Substitutions in a nanobody modelled against a Catenuloplanes EVE domain-containing protein

A loop valine, followed closely by a tyrosine and a tryptophan, lay at the centre of the site that a 121-residue nanobody (VHH) covered on its target, an EVE domain-containing protein from Catenuloplanes. All structures and binding outcomes described here were computed, and none was measured.

Target sequence: MAHWLVQANVAAWRERADREVREWCVKRYRDRVTPGDDVVLWLTGGVGVVAVGRVTGVPYRWGDGSWHAPVEFSRRFFDAPVSRAELKGDPDFAGSAILRMPGAANPFPVTDREWQAIRKHDAART

Starting nanobody sequence: QVQLVESGGGLVQAGGSLRLSCAASGFNVKDALNYWYRQAPGKEREWVAAIVGDDGYTRYADSVKGRFTISRDNAKNTVYLQMNSLKPEDTAVYYCNVNIKIAGGFLRKYWGQGTQVTVSA

Predicted starting complex, target first:
């Protein structure tokens, strides 16, 4: 099971956050993104991780040529993010793709070690 | 209104073949994301194969690559799973699943009732 991170700005995601099932435009790793994979939502502007979810379908291509991956975020914590600053300070996350190349296209691969760092900081807040 | 009816399951010897069918009504299979899943006793339901998009892009779980083939017949509105070189570990209830895009970019999921596949040693 792989782990992914999808980046969005806060305004765009809040407009969509209460929808049942969403799809994300993906350009990288679309042949690797698999149903059941973990995914986190990362908001820009220094926020960090605000939701955890699952990939719910194989990425697909429709009439406009773009690729989309269905996702569902079942655990949301916009008021208590696992902050970018917190994760940047964690040596298990500091070398992550989202921190090194924030301008890259969705999705960002997340290693097992980086995933466990997110989960550690998430658990510390509850 | 949307219905999925699986058929083609049964008992087969290891090394044998089966072809599962998922007859769809209430939508066109060419316009949907079509999946096969399976669930062995005591295990979580797992994804097996997909045929998605208007170009019919296919993907397979690693455990079945080279042995299983997903296909669809748009005229018959049916999705198939050809299962070759069957192994006892392929024993499971097989479900067809469809995701249909609805207004606003949301997906609605539908499941069939399942068909039992049993592979004897």
């Amino acid at each position: 099971m792989a782990h992914w991170l999808v980046q969005a700005n806060v305004a765009a995601w809040r407009e969509r956050a209460d929808r049942e099932v969403r799809e994300w435009c993906v350009k990288r790793y679309r042949d690797r993104v698999t149903p059941g994979d973990d995914v986190v939502l990362w908001l820009t502007g220094g926020v960090g991780v605000v939701a955890v979810g699952r990939v719910t379908g194989v990425p697909y291509r429709w009439g406009d040529g773009s690729w989309h991956a269905p996702v569902e975020f079942s655990r949301r914590f916009f008021d208590a993010p696992v902050s970018r600053a917190e994760l940047k300070g964690d040596p298990d996350f500091a070398g992550s793709a989202i921190l090194r190349m924030p301008g890259a296209a969705n999705p960002f691969p997340v290693t097992d070690r980086e995933w466990q760092a997110i989960r550690k900081h998430d658990a510390a807040r509850t | 209104q949307v219905q999925l009816v699986e058929s083609g399951g049964g008992l087969v010897q290891a090394g044998g073949s089966l072809r599962l069918s998922c007859a769809a009504s209430g939508f066109n299979v060419k316009d949907a994301l079509n999946y096969w899943y399976r669930q062995a006793p005591g295990k979580e339901r797992e994804w097996v194969a997909a045929i998605v998009g208007d170009d019919g892009y296919t993907r397979y779980a690693d455990s079945v690559k080279g042995r299983f083939t997903i296909s669809r017949d748009n005229a018959k509105n049916t999705v198939y799973l050809q299962m070759n070189s069957l192994k006892p570990e392929d024993t499971a209830v097989y479900y067809c699943n469809v995701n249909i895009k609805i207004a606003g970019g949301f997906l609605r999921k539908y499941w069939g009732q399942g068909t039992q596949v049993t592979v004897s040693a």

Residues were numbered sequentially along each chain, without an antibody scheme. Initially, binder Tyr35, Trp47, Ala50, Tyr57 and Arg59 surrounded target Val58, Leu33 lay against target Tyr60 and Trp62, and CDR3 reached target residues 20 to 23. Each round modified the best design so far, called the template, and was compared with it.

Round 1 introduced K101R in CDR3, where the lysine formed a salt bridge with target Glu23. The predicted effect was stronger binding, and the variant became the template. Arginine kept the bridge and also packed against target Tyr60 and Trp62, probably because its flat, charged end suits aromatic faces. Binder Asp54 gained a main-chain hydrogen bond with target Arg61.

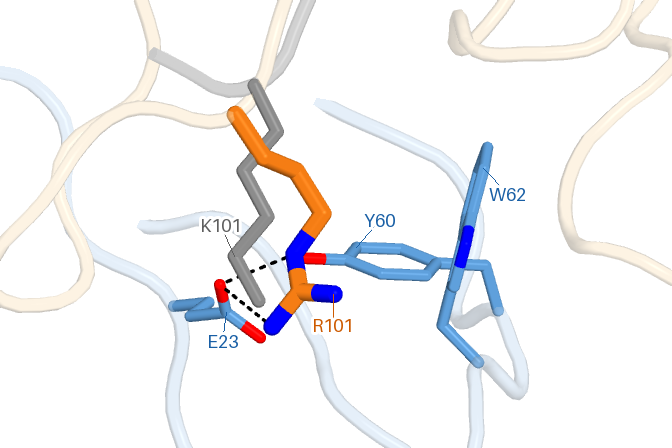
K101R with target Glu23, Tyr60 and Trp62, showing the old side chain in gray, the new in orange and target residues in blue. These views use one predicted model apiece and draw its polar contacts as dashes; only those that persist from model to model count as bonds in the text.

Round 2 tested N99V at a CDR3 asparagine that grazed target Thr56. The predicted outcome, relative to the template, was a loss. Valine made no stable contact and binder Tyr57 left target Val58, although contacts formed elsewhere. These mixed changes did not clearly explain the result.

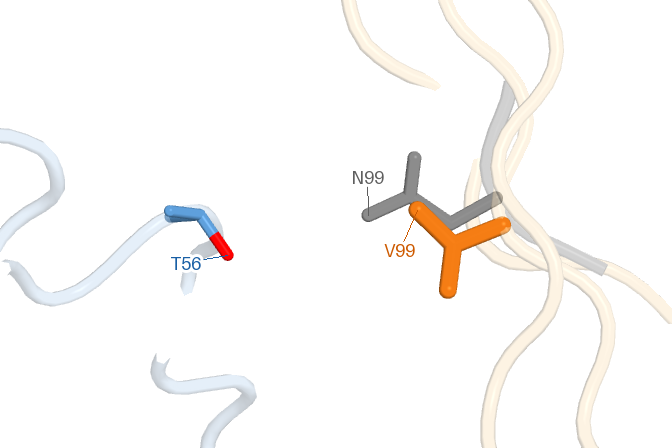
N99V beside target Thr56.

Round 3 made D55P in CDR2, replacing an aspartate salt-bridged to target Arg61. This left the nanobody a weaker predicted binder. Proline found no lasting contact, the pose shifted, and binder Tyr35 lost target Gly57 and Val58. New CDR3 contacts apparently did not compensate for these losses and the missing charge pair.

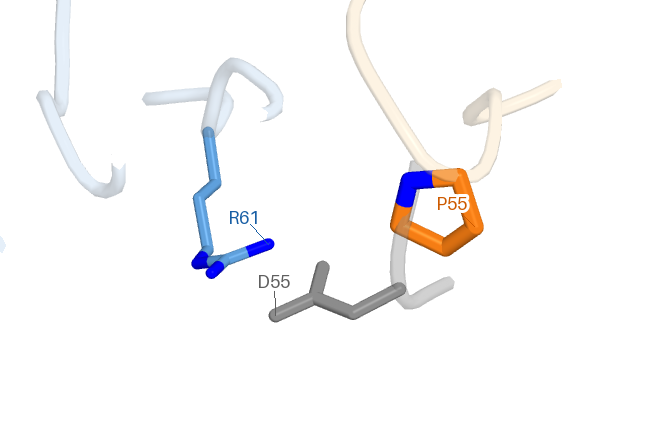
D55P beside target Arg61.

Round 4 replaced the same salt-bridging aspartate through D55Q. In this variant, the modelled interaction was greatly weakened. Glutamine only brushed target Arg61 and Trp67, and binder Tyr35 again lost its hold. Binder Asp54 took over the bridge to Arg61, which suggested that a neighbouring charge could not stand in for one at position 55.

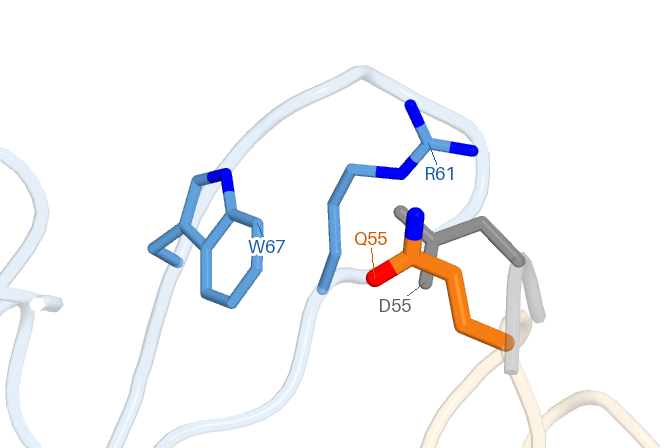
D55Q with target Arg61 and Trp67.

Round 5 introduced G53P at a CDR2 glycine in marginal contact with target Tyr60, Arg61 and Trp62. Predicted affinity fell sharply. Proline packed against Trp62, but binder Tyr35 lost target Gly57 and its hydrogen bond to Val58, and binder Trp47 lost target Thr34. The loop may have needed a backbone shape that glycine permits and proline excludes.

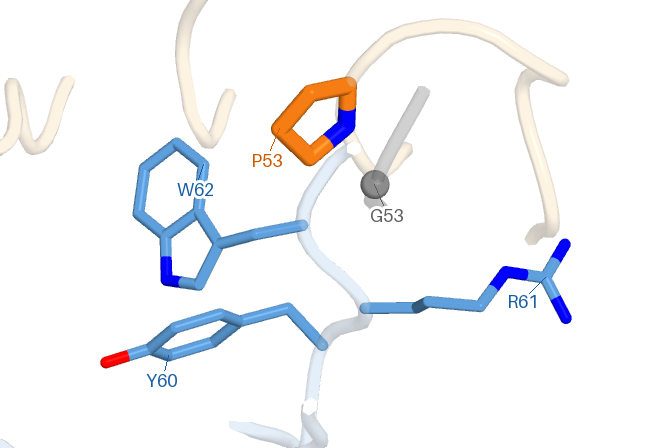
G53P with target Tyr60, Arg61 and Trp62.

Round 6 combined A32D in CDR1 with V52I in CDR2. The alanine skimmed target Trp62, and the valine packed against target Tyr60. The predicted effect was much weaker binding. No reliable pose emerged, so neither the added charge nor the added bulk could be singled out.

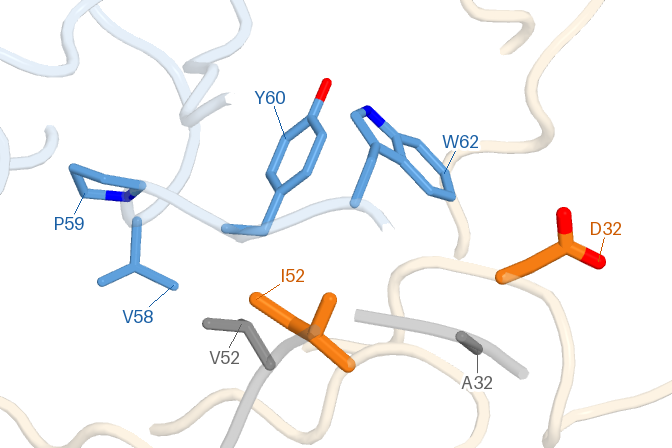
V52I and A32D with target Val58, Pro59, Tyr60 and Trp62.

Round 7 paired D55R with R101K, altering both the partner of target Arg61 and the arginine that contacted target Glu23, Tyr60 and Trp62. The computed outcome was a large loss. The complex could not be placed confidently. Repulsion between binder Arg55 and target Arg61 was plausible, but the pair also undid the gain from round 1.

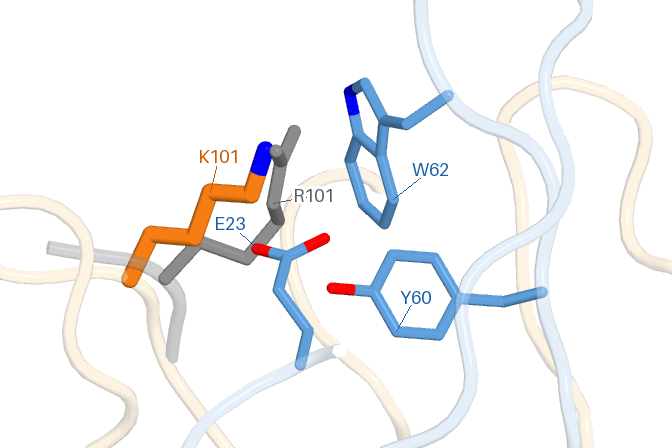
R101K with target Glu23, Tyr60 and Trp62, the variant overlaid on the earlier design's pose.

Round 8 tested Y57W in CDR2, where tyrosine hydrogen-bonded to target Asp31 and packed against target Val58 and Trp67. This left a far weaker binder in the prediction. Tryptophan kept that packing and added target Pro59 and Tyr60, but lacked the bond to Asp31. Binder Tyr35 and Asp54 lost hydrogen bonds and Trp47 left target Thr34, suggesting that the larger ring displaced its neighbours.

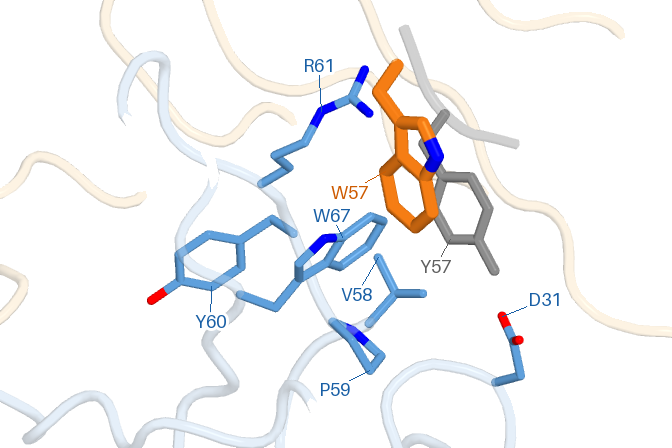
Y57W with target Asp31, Val58, Pro59, Tyr60, Arg61 and Trp67.

Round 9 applied Y57I to the same tyrosine between target Asp31, Val58 and Trp67. The predicted interaction was severely weakened. No dependable pose was available to explain this, though a short, branched side chain would offer neither tyrosine's reach nor its polar tip.

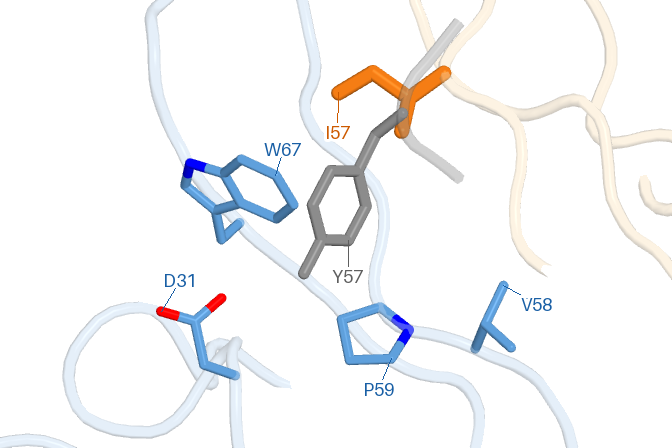
Y57I with target Asp31, Val58, Pro59 and Trp67.

Round 10 made Y35F in CDR1, whose tyrosine packed against target Gly57 and Val58 and hydrogen-bonded to the Val58 backbone. Computed affinity dropped steeply. Phenylalanine kept no steady contact, and binder Trp47, Ala50 and Asp54 each lost an interaction. Since only a hydroxyl had been removed, its hydrogen bond probably anchored the surrounding packing.

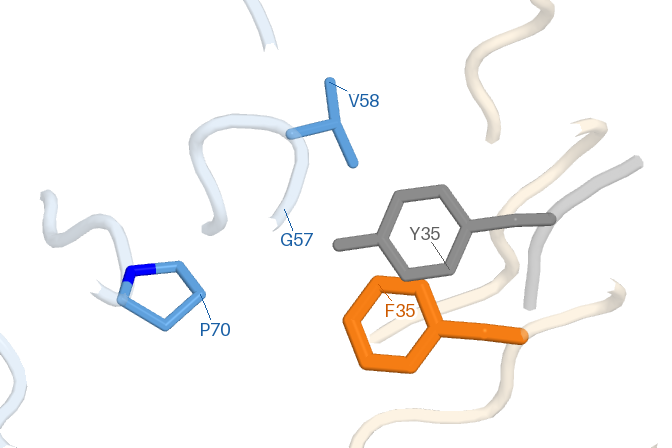
Y35F with target Gly57, Val58 and Pro70.

Round 11 combined F106L and K109R in CDR3. The phenylalanine rested on target Glu20 and Arg22, while the lysine only just reached target Val21 and Thr56. The computed effect was stronger binding, and both substitutions entered the template. Leucine retained only Glu20, whereas arginine packed against Val21 and Thr56. Binder Gly104 gained a backbone hydrogen bond to target Arg22, and binder Arg108 a salt bridge with target Glu20. The loop may have seated better, but neither substitution could be credited alone.

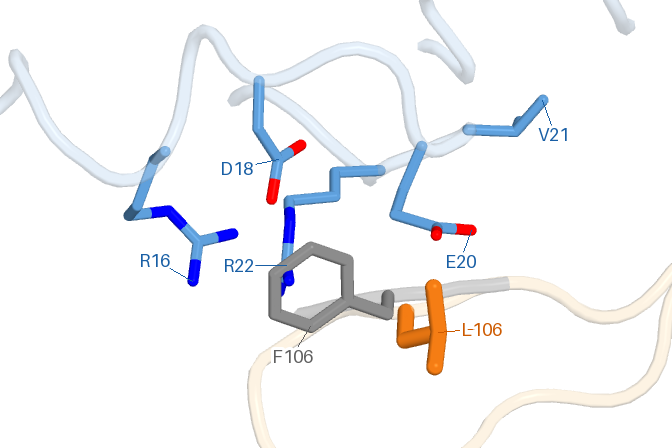
F106L with target Arg16, Asp18, Glu20, Val21 and Arg22.

Round 12 tested Y57Q. In this template, the tyrosine packed against target Val58 and Trp67 without the earlier bond to target Asp31. The predicted outcome was a large loss. Glutamine made only glancing contact with Trp67, and binder Tyr35, Trp47 and Arg59 all lost interactions. A polar group without the ring's reach and surface seemed insufficient.

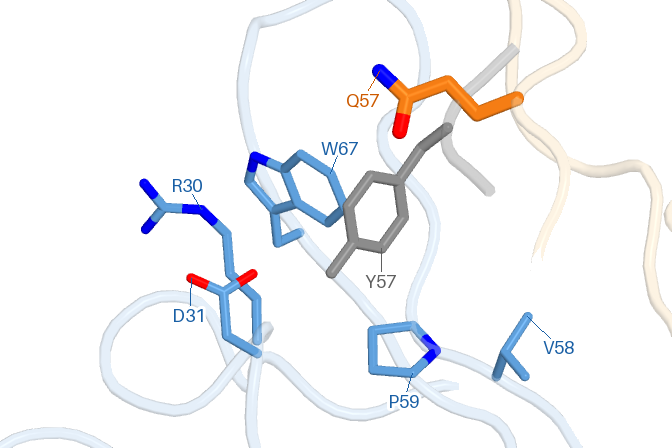
Y57Q with target Arg30, Asp31, Val58, Pro59 and Trp67.

Round 13 introduced D31F at the binder's own Asp31, a CDR1 residue that grazed target Trp62. This left the nanobody a much weaker predicted binder. Phenylalanine touched Trp62 just as lightly and no other contact changed, so the interface offered no explanation.

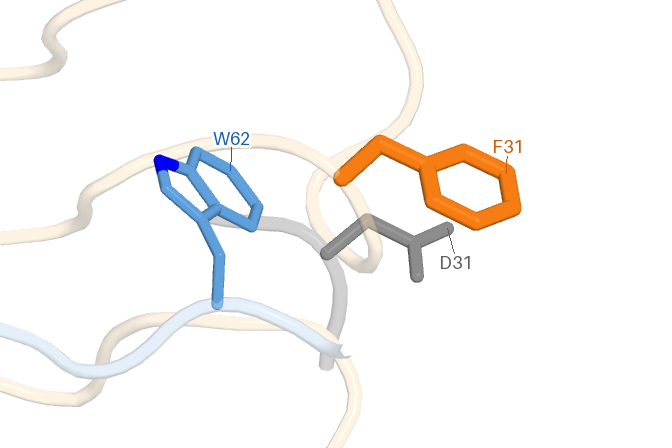
D31F beside target Trp62.

Round 14 made Y57R, again replacing the ring that lay against target Val58 and Trp67. The modelled interaction was weakened, though less drastically than in the other rounds at this position. Arginine formed a salt bridge with target Asp31, hydrogen-bonded to the target Pro59 backbone and packed against Trp67, which may have limited the damage. However, it gave up Val58, binder Arg59 lost its bonds to target Val33 and Thr34, and binder Arg108 lost target Glu20.

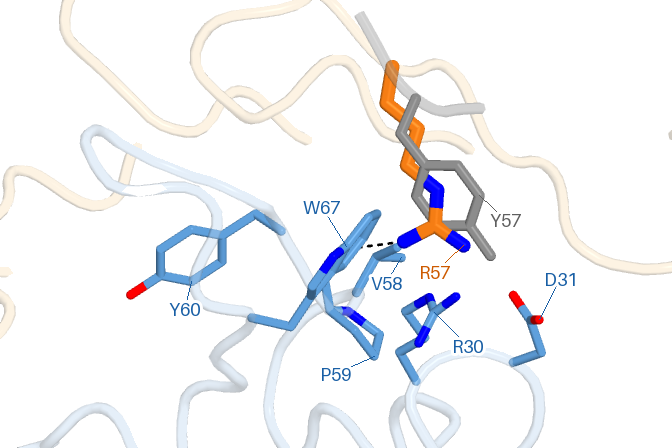
Y57R with target Arg30, Asp31, Val58, Pro59, Tyr60 and Trp67.

Round 15 paired A32L with D55S, replacing the alanine that skimmed target Trp62 and the aspartate bridged to target Arg61. Predicted affinity fell markedly. Neither new residue held a contact, binder Leu33 and Asp54 left Trp62, and Asp54 lost its bond to the target Gly63 backbone. Losing the charge pair probably contributed, as in earlier rounds, but A32L could have done so too.

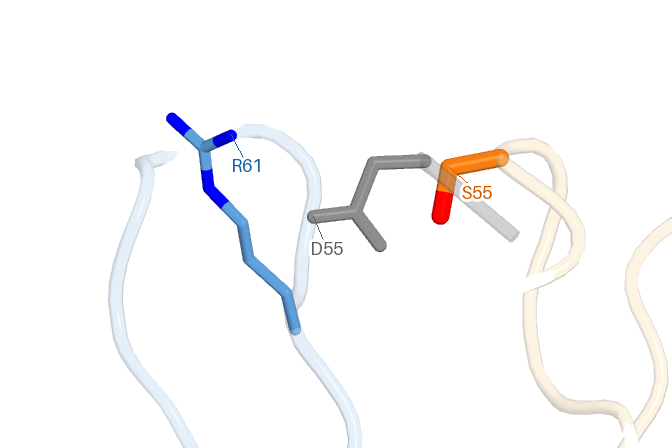
D55S beside target Arg61.

The best design came from round 11 and carried K101R, F106L and K109R. It was predicted to bind far better than the starting nanobody, with moderate confidence in the interface.

Final nanobody sequence: QVQLVESGGGLVQAGGSLRLSCAASGFNVKDALNYWYRQAPGKEREWVAAIVGDDGYTRYADSVKGRFTISRDNAKNTVYLQMNSLKPEDTAVYYCNVNIRIAGGLLRRYWGQGTQVTVSA

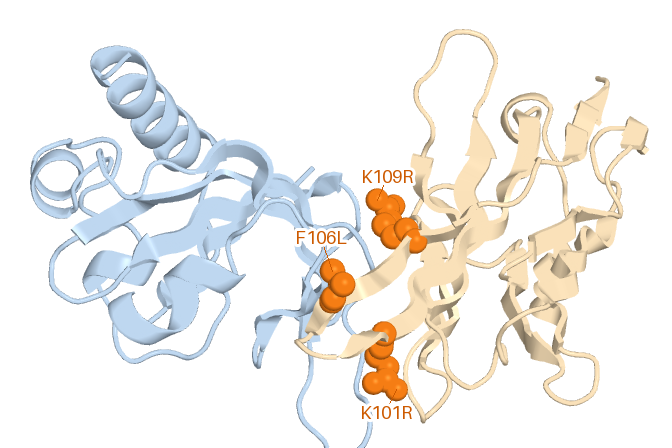
The final complex, with the target in pale blue, the binder in pale orange and side chains that differ from the start as orange spheres.

Overall, the predictions favored enclosing target Val58 with binder Tyr35, Trp47, Ala50, Val52, Tyr57 and Arg59. Position 35 appeared to need its hydroxyl, and tyrosine at 57 outperformed every replacement tried. Along target Tyr60, Arg61 and Trp62, the models preferred glycine at binder position 53, aspartate at 55 opposite Arg61, and arginine at 101, whose aromatic packing persisted in the final design although its salt bridge did not. In CDR3 they favored Leu106 and Arg109 together, against target Glu20, Val21 and Thr56. They disfavored proline at binder positions 53 and 55, removal of the charge at 55, and nonpolar replacements at the lightly contacting positions 31 and 99. Extra contacts at the edge of the site did not make up for a loosened hold on target Val58.